# Fitting a minibinder to a FluMu gp41 family protein

The binder in this tutorial covers a largely helical surface where nonpolar side chains lie among polar and acidic ones, with loops adding to the site. That surface belongs to a Mu-like prophage FluMu gp41 family protein from Gammaproteobacteria, possibly a single domain of it.

Target sequence: MSESITLQTPITRGETVISVVSITDTMRQAGSLRGLKLIDVMNSDVDSLITLLPRVTEPALTPTEVAGMDTWDFAQMALGVSAFLQPSSPESKKPVAESKSK

Starting minibinder, 93 residues: SRPELLRKMFELIRLRKEYISLQYQLEDEEESEEPDEDVIEELEEEVARAFRKIRRVVATIDRKEFIRYMRRDPKLPRPLLKAGVFILVLWSQ

Predicted starting complex, target first:
Amino acid sequence: MSESITLQTPITRGETVISVVSITDTMRQAGSLRGLKLIDVMNSDVDSLITLLPRVTEPALTPTEVAGMDTWDFAQMALGVSAFLQPSSPESKKPVAESKSK
Amino acid sequence: SRPELLRKMFELIRLRKEYISLQYQLEDEEESEEPDEDVIEELEEEVARAFRKIRRVVATIDRKEFIRYMRRDPKLPRPLLKAGVFILVLWSQ
Repeated sequence: MSESITLQTPITRGETVISVVSITDTMRQAGSLRGLKLIDVMNSDVDSLITLLPRVTEPALTPTEVAGMDTWDFAQMALGVSAFLQPSSPESKKPVAESKSK
Repeated sequence: SRPELLRKMFELIRLRKEYISLQYQLEDEEESEEPDEDVIEELEEEVARAFRKIRRVVATIDRKEFIRYMRRDPKLPRPLLKAGVFILVLWSQ
């Protein structure tokens, strides 16, 4: 359930260095998206993710740390969030009037 | 090549904006006081068309070149970052 990301550019807090950040099951709590639009989060809106990631990361990141994050690391964080928002199976058998994925 | 990749990423910035705009228009109609089913169906088709345009451009992107680009530049401008993340998420689906 958790998505663990090893940072290409570790985040420093004084003498503490954060090299690994997890996206936690907090993502599944309804309150995690408060003030955000699902359309924006599902389309990886950067400002929405800067607001969301502090709520759902362990160790919890600050908005300043997320906004200043290495580009690749931010992209990996966004992929981790996306994984929580997607259906559990790419070949879902759900009869939702849509074409099946391959 | 780097210039061709960047041109595709800028095109995706525009296409992504159109796609999101259409998704909001559809949501607005669905949540309106009296939703119009004909308008909803038209918007759903427009959303699908916008997504297909995006998928066509993404299909032409060299994955190795893209990953190398994303990993190398630690401070991409916000529009390019948005496009890059969007591509990665689409590939993960």

The structures and binding effects described here, however plausible, are computed rather than measured. Each design is made from the working design, the best so far, and compared with it. Target residues are identified as such; all others belong to the binder.

## Helices 4, 1 and 3

Q: What do Leu81Gly and Lys82Leu, both in helix 4, do to the starting design?

A: Predicted affinity decreases sharply. Leu81 originally rests against the target's Val46, Thr71 and Phe74, while Lys82 touches target Val46 and forms a salt bridge with target Asp45. The variant cannot be placed reliably, but losing a nonpolar side chain and a charge pair could both hurt, and glycine tends to loosen helices.

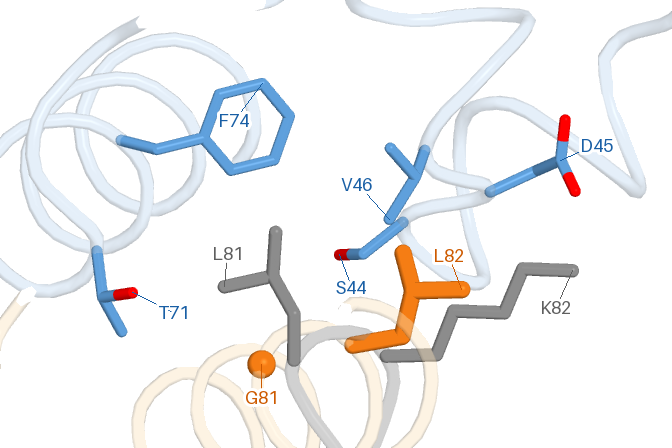
Leu81Gly and Lys82Leu laid onto the earlier pose, with old side chains gray, new ones orange, and target residues, including Asp45, Val46, Thr71 and Phe74, blue. Here and below, any dashes link polar atoms that lie close in one sampled model; the text goes by what most predictions agree on, which may be fewer bonds.

Q: How does the design fare with Glu27Tyr in helix 1 and Leu88Lys in helix 4?

A: It ranks far worse. In the working design, Glu27 lies against target Ile39 and Leu88 against target Leu79. The new arrangement is uncertain; lysine's charge may suit a leucine neighbor poorly, though the bulky tyrosine could share the blame.

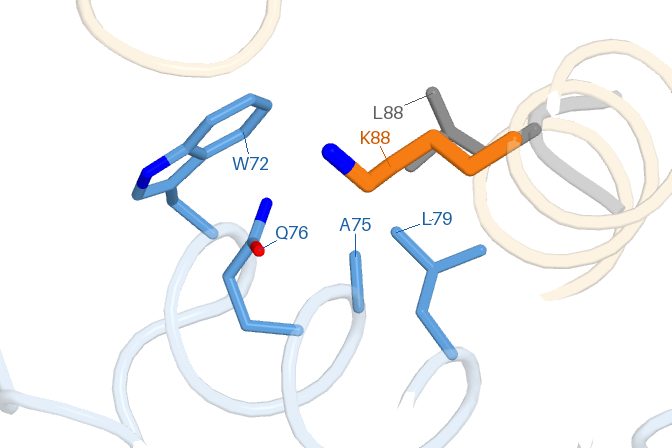
Leu88Lys beside target Trp72, Ala75, Gln76 and Leu79.

Q: What about Leu12Ile in helix 1 with Arg71Lys in helix 3?

A: Predicted affinity increases, and both changes enter the working design. Position 12 has no lasting target contact either way. Lys71 keeps the packing against target Trp72 and its backbone hydrogen bond to target Gln8, but loses arginine's side-chain bond to that glutamine. Elsewhere, Phe86 meets target Asn43 and Val85 leaves target Ala78. These exchanges do not clearly explain the gain.

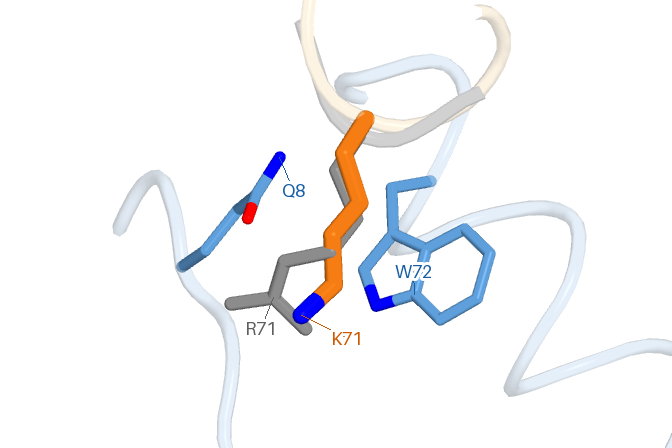
Arg71Lys with target Gln8 and Trp72.

## Around the target's Asn43

Q: What follows from Val85Leu and Phe86Tyr in helix 4?

A: Predicted affinity is much lower. Leu85 retains valine's contacts with the target's Ser44, Phe74 and Ala75 and reaches its Ala78, while Tyr86 adds a hydrogen bond to the ring's contact with target Asn43. However, Lys71 loses its bond to target Gln8, and Lys82 leaves target Val46. Extra bulk here may disturb the fit elsewhere.

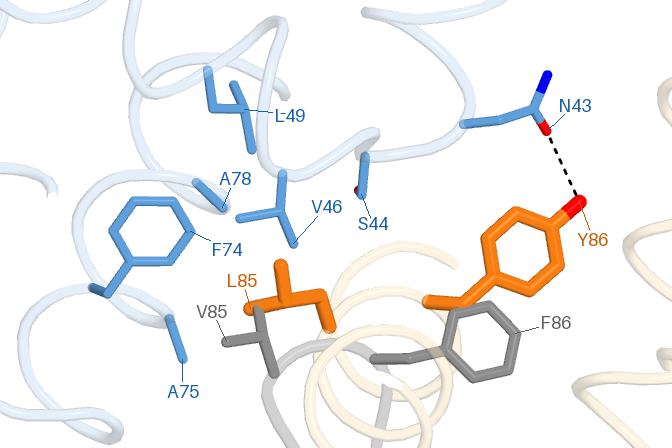
Val85Leu and Phe86Tyr among target Asn43, Ser44, Phe74, Ala75 and Ala78.

Q: Where does a design with Arg16Gly and Tyr19Arg in helix 1 rank?

A: It ranks worse. Glycine gives up Arg16's hydrogen bond to the backbone of target Asn43, while Arg19 bonds to that asparagine, which Tyr19 only grazes. Helix 4 trades some packing, including the loss of Phe86's contact with target Asn43. The new bond apparently cannot offset these losses or glycine's flexibility.

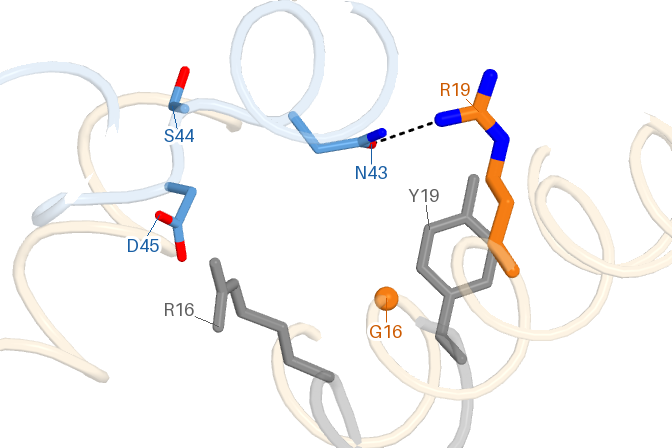
Arg16Gly and Tyr19Arg near target Asn43, Ser44 and Asp45.

Q: What happens when Tyr19Leu in helix 1 accompanies Val89Arg in helix 4?

A: Predicted affinity decreases greatly. Leu19 has no stable contact, and Arg89 replaces valine's packing against target Ser82 with a hydrogen bond to the backbone of target Met42. The binder shifts, gaining some contacts but separating Leu81, Val85 and Phe86 from the target's Val46, Phe74 and Asn43, respectively. Accommodating the long, charged arginine may cause that movement.

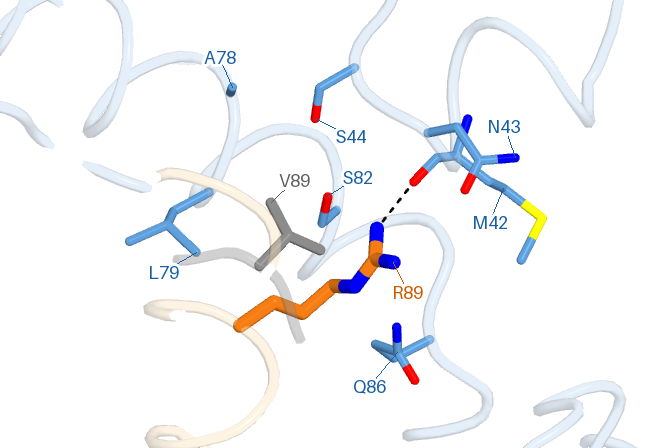
Val89Arg with target residues including Met42, Asn43 and Ser82.

## The loop at target Thr71 and the surrounding helices

Q: How do Tyr19Ser in helix 1, Pro74Arg in the loop and Arg78Ala in helix 4 perform together?

A: The design ranks far worse. Pro74's backbone hydrogen bonds to target Thr71 give way to a glancing touch from arginine. Ala78 loses Arg78's packing against target Val46 and its salt bridge with target Asp47, while Ser19 and Phe86 are both out of contact with target Asn43. Losing the loop's bonds or the charge pair could each be costly.

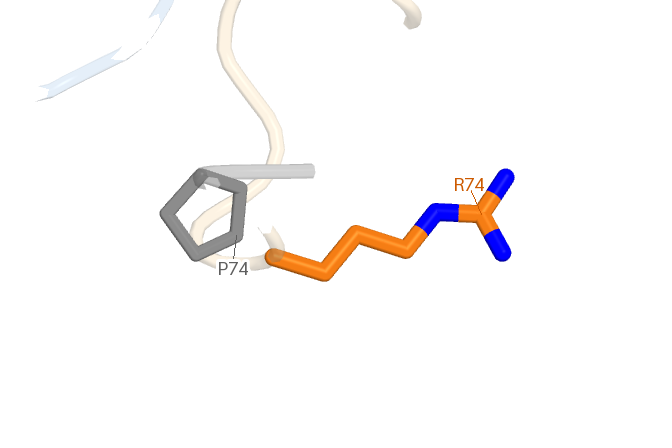
Pro74Arg, with the old binder laid onto the new pose and no target residue near enough to draw.

Q: What is the effect of Met70Phe in helix 3 with Val85Ala in helix 4?

A: Predicted affinity is far lower. Met70 normally fits against the target's Thr71 and Trp72, and Val85 against its Ser44, Phe74 and Ala75. No dependable model of the new complex emerges. A rigid ring may fit less well than flexible methionine, and alanine may leave a gap.

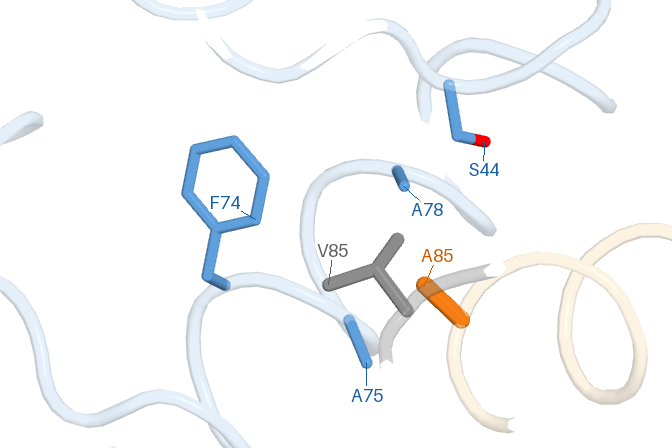
Val85Ala facing target Ser44, Phe74, Ala75 and Ala78.

Q: And Tyr24Phe in helix 1, combined with Leu76Val in the loop and Gln93Met at the chain's end?

A: This combination ranks much worse. Tyr24 lies against the target's Lys37, Ile39 and Asp40, making a hydrogen bond to the aspartate that phenylalanine cannot supply. Leu76 holds target Thr71 through packing and a backbone bond, and Gln93 touches target Gln86. With the variant's placement unresolved, the missing hydroxyl is only one possible cause.

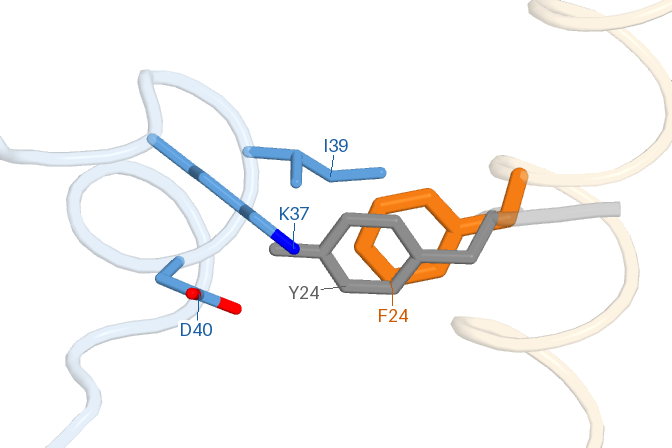
Tyr24Phe beside target Lys37, Ile39 and Asp40.

Q: What comes of Ile20Leu in helix 1, Lys71Val in helix 3 and Pro74Leu in the loop?

A: Predicted affinity decreases steeply. The original residues engage the target's Asn43, its Gln8 and Trp72, and its Thr71, respectively; the new contacts are too uncertain to read. Valine's shorter reach or the loss of proline's rigidity might contribute.

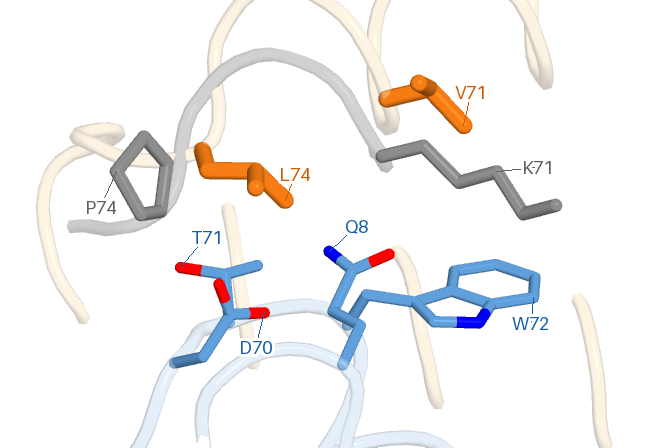
Pro74Leu and Lys71Val laid onto the earlier pose, with target Gln8, Asp70, Thr71 and Trp72.

## Helix 1 and its partners across the interface

Q: How does helix 1 respond to Gln23Leu and Tyr24Gln?

A: The result ranks far worse. Leu23 still touches target Ile39 but cannot make glutamine's hydrogen bond to target Asn43. Gln24 merely brushes the target's Lys37 and Ile39 and loses the bond to its Asp40, while Glu27 also leaves target Ile39. This patch seems to reward packing combined with well-placed polar groups.

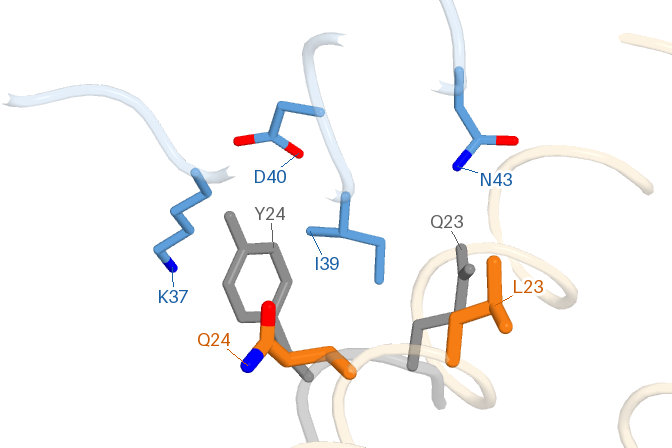
Tyr24Gln and Gln23Leu with target Lys37, Ile39, Asp40 and Asn43.

Q: What do Arg16Lys in helix 1, Lys53Arg in helix 2 and Asp73Asn in the loop produce?

A: Predicted affinity is higher, so all three are carried forward. Lys16 preserves the bond to target Asn43's backbone, Asn73 preserves its own backbone bond to target Thr71, and position 53 stays out of steady contact. Leu81 gains packing against target Thr71, and Leu88 against the target's Trp72 and Ala75. That nonpolar fit may outweigh losing Lys75's backbone bond to target Thr71 and Val85's contact with target Ser44, but no single change can be credited.

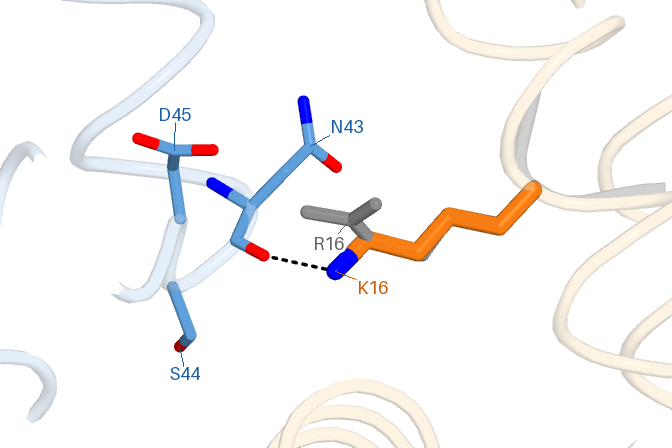
Arg16Lys near target Asn43, Ser44 and Asp45.

Q: Where do Phe86Trp in helix 4 and the terminal change Gln93Asp lead?

A: To much lower predicted affinity. Trp86 still meets target Asn43, while Asp93 loses glutamine's faint contact with the target's Ser82 and Gln86. Tyr24, Leu88 and Val89 lose packing against the target's Asp40, Ala75 and Ala78, respectively, perhaps because the larger ring props the surfaces apart.

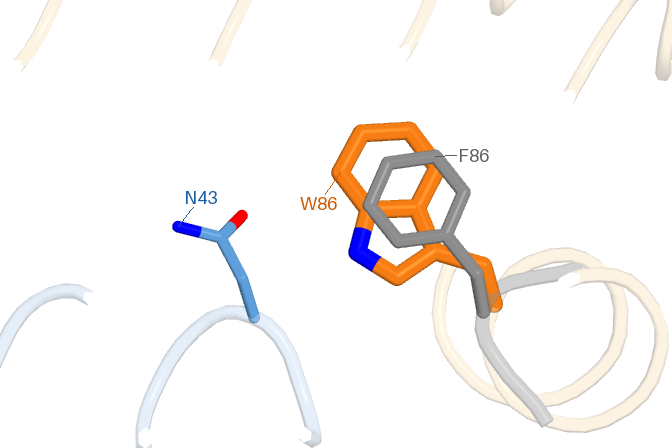
Phe86Trp beside target Asn43, with the old binder laid onto the new pose.

Q: How does Gln23Tyr in helix 1 fare alongside Pro74Tyr in the loop?

A: The pair ranks much worse. Tyr74 keeps the backbone bonds to target Thr71 and adds packing against the target's Thr9 and Asp70. Tyr23 retains target Ile39 but loses the bond to target Asn43, and both Tyr24 and Glu27 lose packing. The resemblance to the Gln23Leu design suggests that glutamine's bond matters.

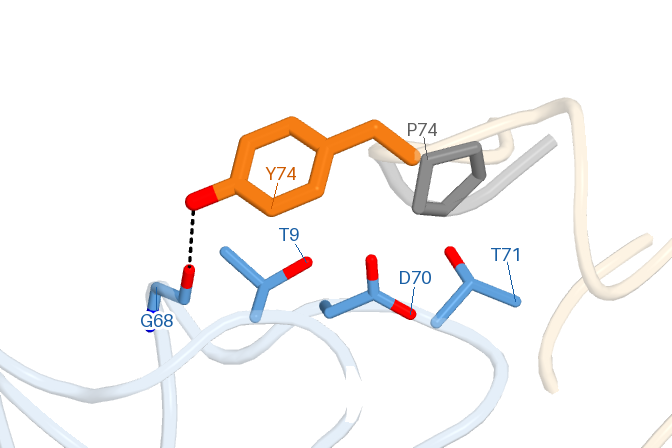
Pro74Tyr among target Thr9, Gly68, Asp70 and Thr71.

Q: What about Lys16Gln in helix 1 with Asn73Gln in the loop?

A: Predicted affinity decreases. Both positions keep their hydrogen bonds, to the target's Asn43 and Thr71, respectively. Tyr19, Lys75 and Val85 gain packing, but Tyr24 loses it at target Asp40, as do Met70 and Leu81 at target Thr71. Removing a positive charge near target Asp45 might matter, though the contacts leave the cause open.

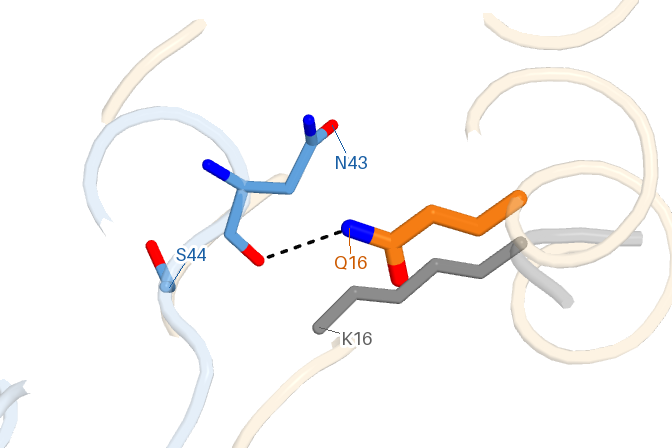
Lys16Gln with target Asn43 and Ser44.

Q: What happens with Ile13Leu and Leu15Met, both in helix 1?

A: The design ranks better and becomes the working design. Neither position contacts the target consistently, before or after, so the interface offers no explanation. Leucine favors helices more than isoleucine does, making a steadier binder fold one possibility.

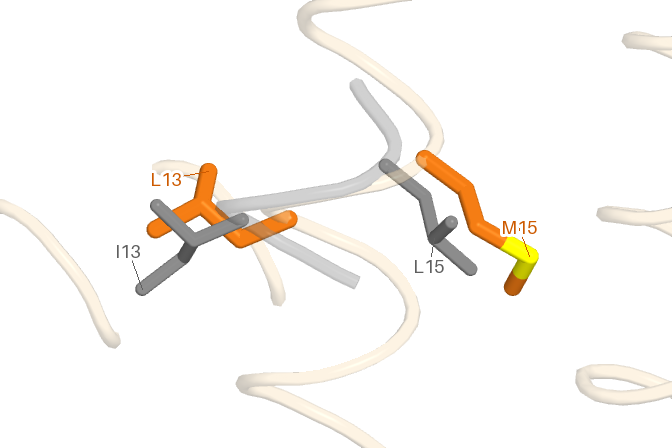
Ile13Leu and Leu15Met, with no target residue close enough to show.

## The whole interface

That working design is the best overall and ranks far better than the start. It carries Leu12Ile, Ile13Leu, Leu15Met, Arg16Lys, Lys53Arg, Arg71Lys and Asp73Asn.

Final sequence: SRPELLRKMFEILRMKKEYISLQYQLEDEEESEEPDEDVIEELEEEVARAFRRIRRVVATIDRKEFIRYMKRNPKLPRPLLKAGVFILVLWSQ

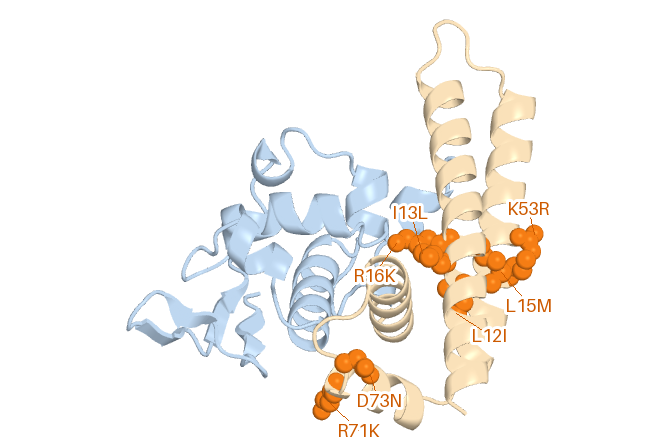
The final complex, with the target pale blue, the binder pale orange and side chains that differ from the start as orange spheres.

Because every design combines changes, preferences at single positions remain inferences. On helix 1, the predictions favor Lys16 and Gln23 donating hydrogen bonds to target Asn43, with nonpolar Ile20 alongside. Tyr24 supplies a ring for the target's Lys37 and Ile39 and a hydroxyl for its Asp40.

On helix 3, they favor the aliphatic portions of Ile67, Met70 and Lys71 against target Trp72, followed by a loop, including Pro74 and Leu76, whose backbone bonds to target Thr71. On helix 4, they favor positive Arg78 opposite target Asp47, Phe86 against target Asn43, and moderately sized nonpolar residues at Leu81, Val85, Leu88 and Val89.

The predictions argue against adding bulk, charge or gaps to that nonpolar face, and against stripping away the polar partners of the target's Asp40, Asn43 and Asp47. They favor conservative changes that preserve this arrangement, including changes at positions outside the interface.